User: What is the target, and where does the binder sit on it?

Expert: The target is subunit IIB of a PTS lactose transporter from a Thermoproteota archaeon, or possibly one domain of that protein. A helical minibinder lies across a site made of loops, parts of helices and a little strand. Every structure here is computed rather than measured, and each change in binding is a model's estimate of interface quality.

User: These are the starting sequences.

Target: MAEGNAYFELHLLFIIATKDMGDSEVSSKREVRILVACGTAIATATLVATKIEERFRKMNIPVSVARCKAFEVAGKVEVFKPDVIVANTPVSERDAKGIPIINGFPFITGIGEDEAVEQILKAIGLKQE

Binder: NPYDIDEKELERLLYEIFEIVEEQPLSKDTLRRILRDLERYSERFPNNEMLAHVIVFVKRKIQ

Which residues meet?

Expert: On the binder's first helix, Y15 lies against target N88, T89, P90 and F105, and F18 against T44, F105 and I108. Binder E19, E22 and E23 face the target stretch from G39 to T44. The third helix brings M50, H53, V54, V56, F57 and R60 to a largely nonpolar patch of target F105, P106, I108, T109 and I111. Each design is compared with the reference, the best design so far, which is initially this one.

User: What does E19K+E23Q+V56I do to the binder?

Expert: It is predicted to diminish binding. In the reference, E19 hydrogen-bonds to the target backbone at G39 and T40, E23 hydrogen-bonds to T40, and V56 rests on T109 and I111. The variant cannot be placed reliably, so its contacts are unknown. Lysine may be a poor partner for a loop that bonds with a carboxylate, but the three effects cannot be separated. The reference stays.

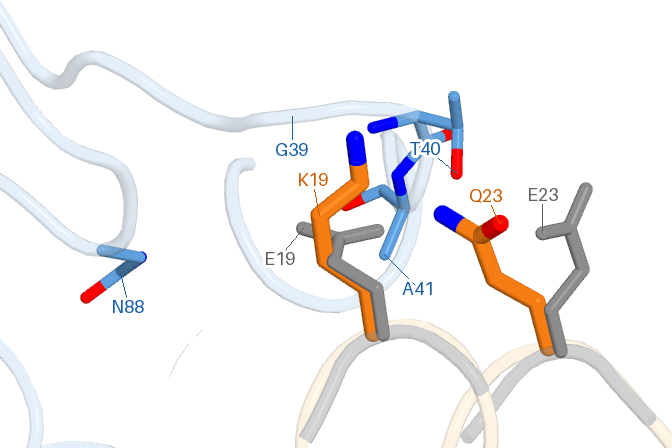
E19K and E23Q near target G39, T40 and A41, overlaid on the reference pose, with old side chains gray, new ones orange and target residues blue. In every panel, a dashed line is a polar contact in that particular model; the text follows the consensus of the predictions, so the two can differ.

User: How about M50I, in the third helix?

Expert: Predicted binding is improved. Methionine and isoleucine both lie against target F105, so the contacts alone do not explain the gain. A shorter, branched side chain may cover the aromatic ring with less flexibility to give up. M50I is carried forward.

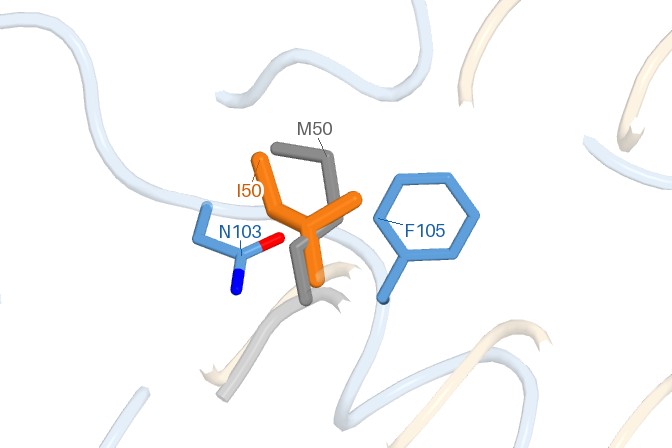
M50I beside target N103 and F105.

User: And E19D, in the first helix?

Expert: This design is predicted to bind more tightly. Aspartate keeps the contact with target G39 and the hydrogen bond to the T40 backbone, though a further bond from glutamate to T40 disappears. Binder E22 also loses its hydrogen bond to T44, and E23 its contact with A41. Those losses hardly account for a gain, but the shorter acid may hold its carboxylate more steadily against the loop. E19D joins the reference.

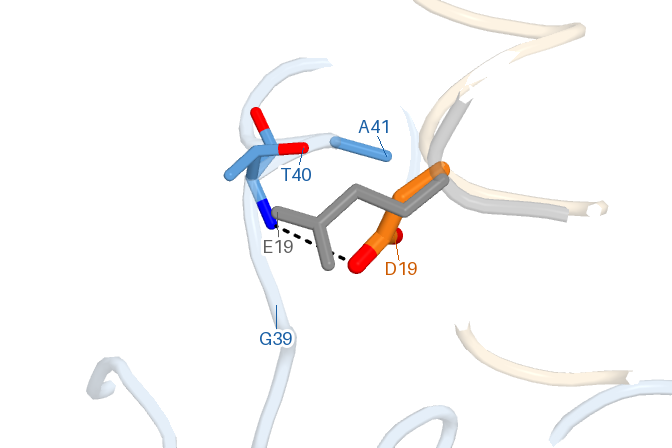
E19D next to target G39, T40 and A41.

User: What happens with F18H+I50T+H53L?

Expert: It is a far poorer predicted binder, and is dropped. Binder F18, I50 and H53 all touch target F105 in the reference, and H53 also hydrogen-bonds to T109. No trustworthy pose emerges for the variant. Two replacements put polar groups against a greasy surface and the third removes a hydrogen-bonding ring, so any of them could contribute.

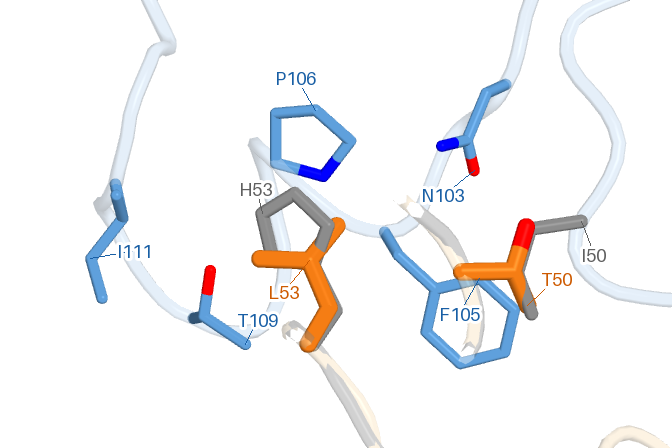
H53L and I50T superimposed on the reference pose, near target F105, P106, T109 and I111.

User: What about N47K, in a binder loop?

Expert: Predicted binding is essentially unchanged. Neither asparagine nor lysine makes lasting contact with the target, so the added charge presumably faces solvent. The reference keeps N47.

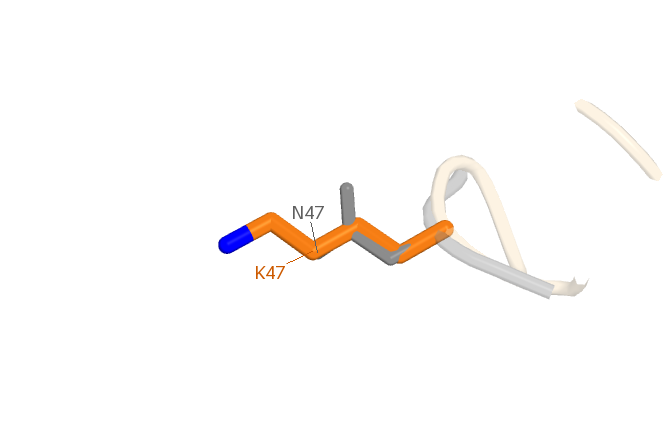
N47K, with no target residue near enough to be drawn.

User: How does R12N fare?

Expert: It is predicted to bind about as well as the reference. Arginine at this first-helix position has no consistent partner, and asparagine only grazes target P90. So light a touch seems to add little, and the replacement is not adopted here.

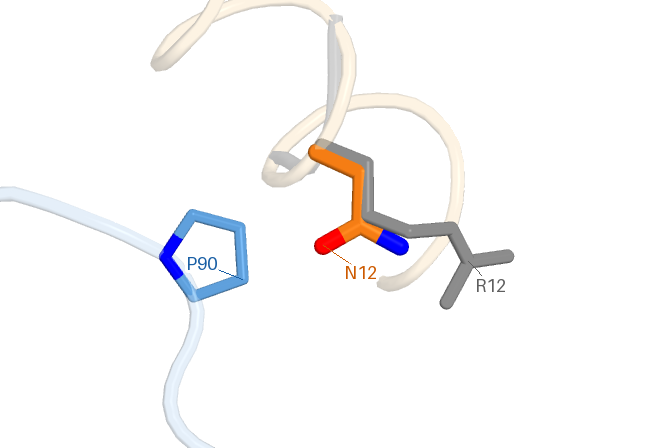
R12N and target P90.

User: What is the effect of H53N?

Expert: It is predicted to diminish binding sharply. Histidine lies against target F105, P106, T109 and I111 while hydrogen-bonding to T109. Asparagine keeps that bond and still touches F105 and T109, but no longer reaches P106 or I111. Binder V56 also loses T109, and a new contact between binder I50 and target N103 does not compensate. The hydrogen bond alone appears insufficient without the ring's broad packing. H53 stays.

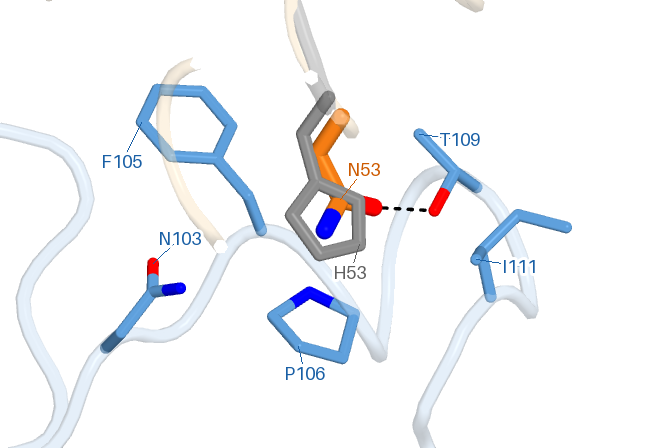
H53N among target N103, F105, P106, T109 and I111.

User: And I50L?

Expert: Predicted binding holds about level. Leucine covers target F105 as isoleucine does, and binder E22 regains its hydrogen bond to T44 without evident benefit. Either branched hydrocarbon seems to suit this spot, and the reference retains I50.

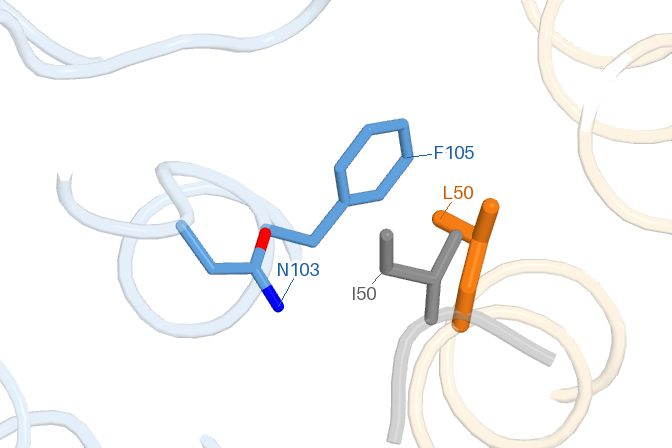
I50L alongside target N103 and F105.

User: What comes of Y15F+I50E+R60E?

Expert: The design is predicted to bind much more weakly. In the reference, Y15 spans target N88, T89, P90 and F105, I50 leans on F105, and R60 touches T109 and hydrogen-bonds to its backbone. The variant's position is too uncertain to read. Glutamate would set a charge against F105 and, at position 60, could not donate a bond to a backbone carbonyl. Whether losing the tyrosine hydroxyl matters remains unknown. None of these is kept.

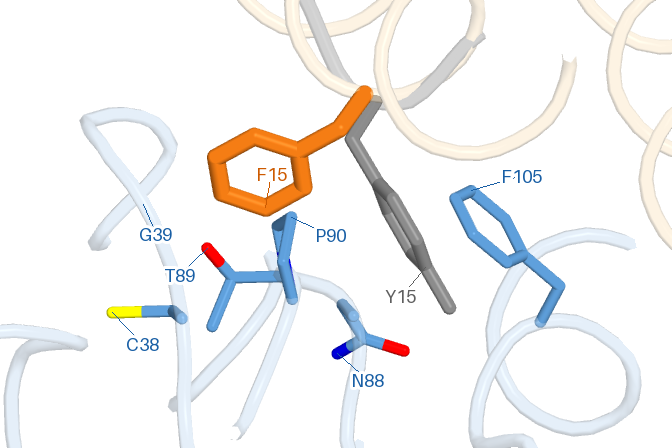
Y15F laid onto the reference pose, near target N88, T89, P90 and F105.

User: What about E22K+E23R+E49R?

Expert: Predicted binding is greatly reduced, so the reference stands. Binder E22 normally rests on target A41 and T44, E23 hydrogen-bonds to T40, and E49 just brushes N103. With all three charges reversed, no dependable arrangement is found. This face of the target may disfavor long, positive side chains, though no single reversal can be blamed.

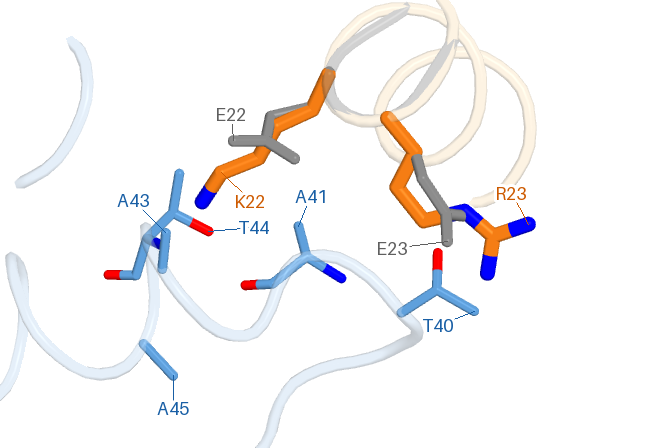
E22K and E23R overlaid on the reference pose, by target T40, A41 and T44.

User: What does V56A do, in the third helix?

Expert: It makes a poorer predicted binder. Valine sits against target T109 and I111, whereas alanine only skims I111. Binder E23 picks up a contact with A41, but that apparently cannot offset the lost nonpolar cover. V56 remains.

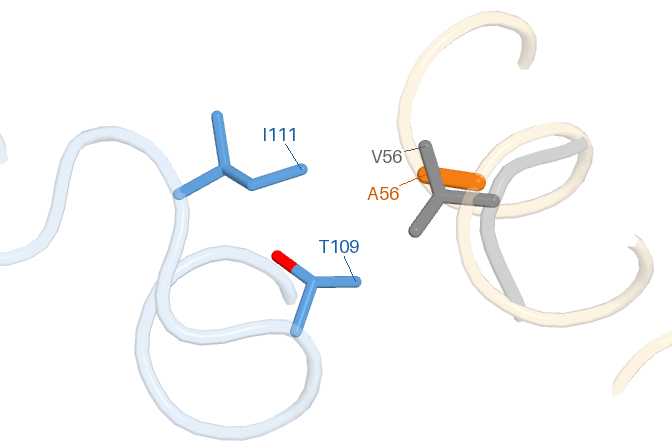
V56A opposite target T109 and I111.

User: How does R12N+L14A+E49Q compare?

Expert: The combination is predicted to boost binding. The contacts offer little explanation: N12 grazes target P90, position 14 has no regular partner before or after, and Q49 brushes N103 just as glutamate does. R12N alone makes no clear difference, which points to L14A, E49Q or some joint effect. All three enter the reference.

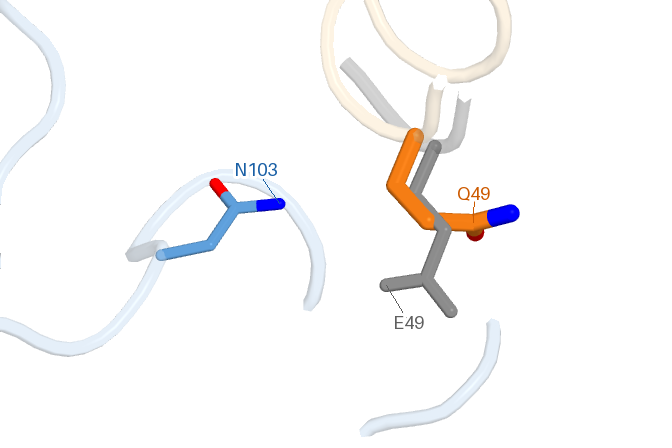
E49Q near target N103.

User: And H53L by itself?

Expert: Predicted binding is severely reduced. Histidine's packing on target F105, P106, T109 and I111 gives way to a complex with no reliable pose. Leucine is hydrophobic, but it is not flat and its side chain cannot hydrogen-bond to T109. Taken with H53N, this suggests the position needs both the ring's shape and its polar nitrogen. This replacement could also be enough to explain the earlier F18H+I50T+H53L result. Histidine is retained.

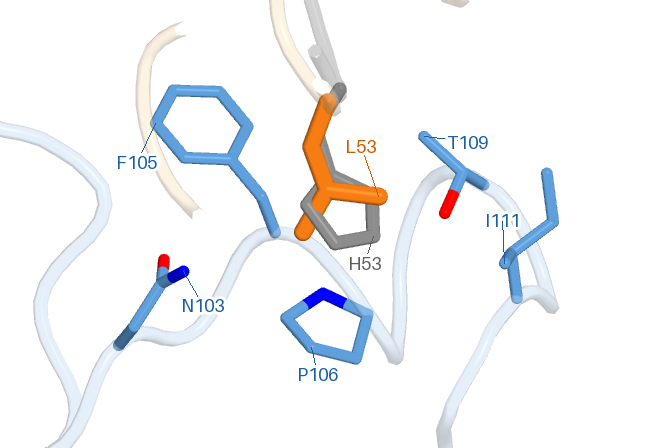
H53L with target N103, F105, P106, T109 and I111.

User: What about N12T?

Expert: There is no appreciable change in predicted binding. Threonine gives up asparagine's faint touch on target P90. Arginine, asparagine and threonine thus behave much alike, as expected at the fringe of an interface. The reference keeps N12.

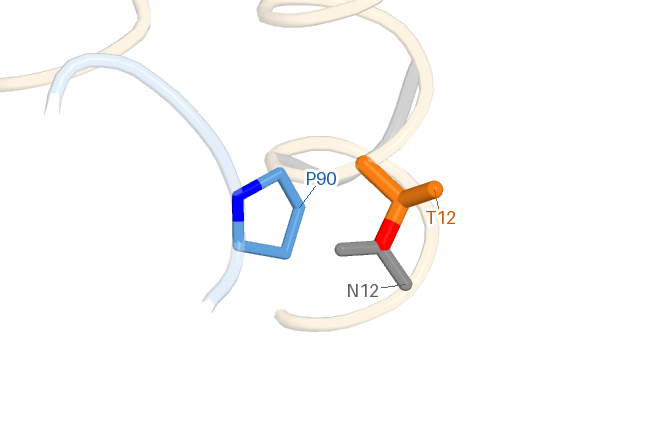
N12T in the vicinity of target P90.

User: How does A52M turn out?

Expert: It is a better predicted binder. Alanine at this third-helix position makes no sustained contact, while methionine reaches target I111. The long nonpolar side chain probably extends the cover that binder H53 and V56 already give that residue. A52M is carried forward.

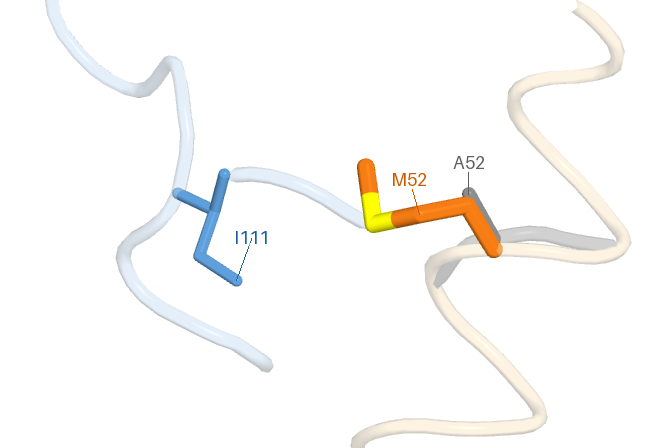
A52M and target I111.

User: What happens with Y15E?

Expert: It is predicted to bind far more weakly. Tyrosine lies across target N88, T89, P90 and F105, and with glutamate the binder has no well-defined placement. The likely cause is the exchange of a broad aromatic surface for a charge, which is costly to bury beside proline and phenylalanine. Y15 stays.

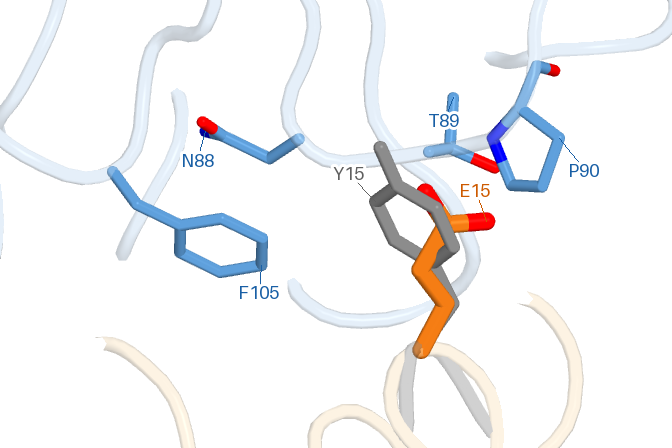
Y15E superimposed on the reference pose, facing target N88, T89, P90 and F105.

User: And F18D+E23F+R60Y?

Expert: These replacements are predicted to diminish binding heavily. In the reference, F18 nestles among target A41, T44, F105 and I108, E23 touches T40, and R60 bonds to the T109 backbone. The variant yields no credible pose. Aspartate in the nonpolar seat of F18 is a plausible culprit, but the new aromatic rings could also interfere. The reference is unchanged.

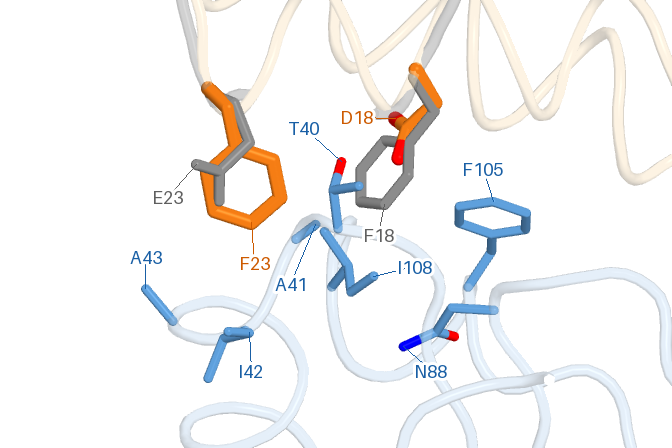
F18D and E23F laid onto the reference pose, near target T40, A41, F105 and I108.

User: What does Y15K+E23L+F57L give?

Expert: It gives a much poorer predicted binder, and is set aside. The replacements affect Y15 on target N88, T89, P90 and F105, E23 on T40, and F57 on I108, and the resulting pose is too doubtful to interpret. Lysine, like glutamate, puts a charge where the tyrosine ring sits, which may be enough. The leucines' separate effects are unknown.

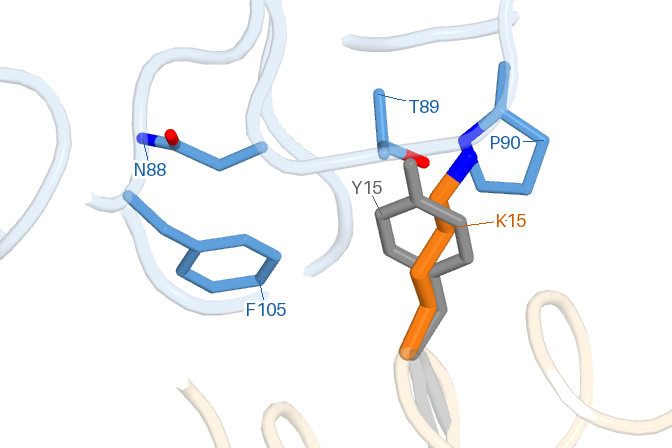
Y15K overlaid on the reference pose, beside target N88, T89, P90 and F105.

User: Which design is best overall?

Expert: It is the one carrying R12N+L14A+E19D+E49Q+M50I+A52M. It is predicted to bind far more tightly than the starting design, and its interface is modelled with confidence.

Final binder: NPYDIDEKELENLAYEIFDIVEEQPLSKDTLRRILRDLERYSERFPNNQILMHVIVFVKRKIQ

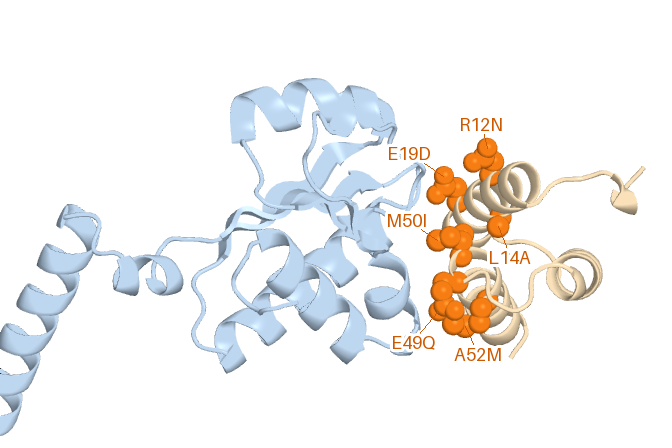
The whole final complex, with the target pale blue, the binder pale orange and side chains that differ from the start as orange spheres.

User: What does this target want from a binder?

Expert: The predictions favor close, mostly nonpolar cover of the surface from target F105 to I111, edged with hydrogen bonds. The clearest preferences are for binder H53, which combines ring packing with a bond to target T109, and for an aromatic side chain like Y15 over target N88, T89, P90 and F105. They also favor isoleucine or leucine at binder position 50 against target F105, and enough nonpolar bulk around target I111, supplied by M52 and V56. At the target's G39 and T40 loop, the short acid D19 is preferred to glutamate.

Binder F18, V54 and F57 complete the hydrophobic face, R60 bonds to the target backbone at T109, and E22 and E23 lie along the stretch from T40 to T44, although none of these is varied alone. Binder positions 12 and 47 tolerate the polar alternatives tried. The predictions argue against swapping H53 for asparagine or leucine, shrinking V56, or putting a charge at position 15. Less certainly, since the evidence comes from combined replacements, they discourage polar or charged groups at positions 18 and 50, and positive charges in place of the first helix's target-facing acids.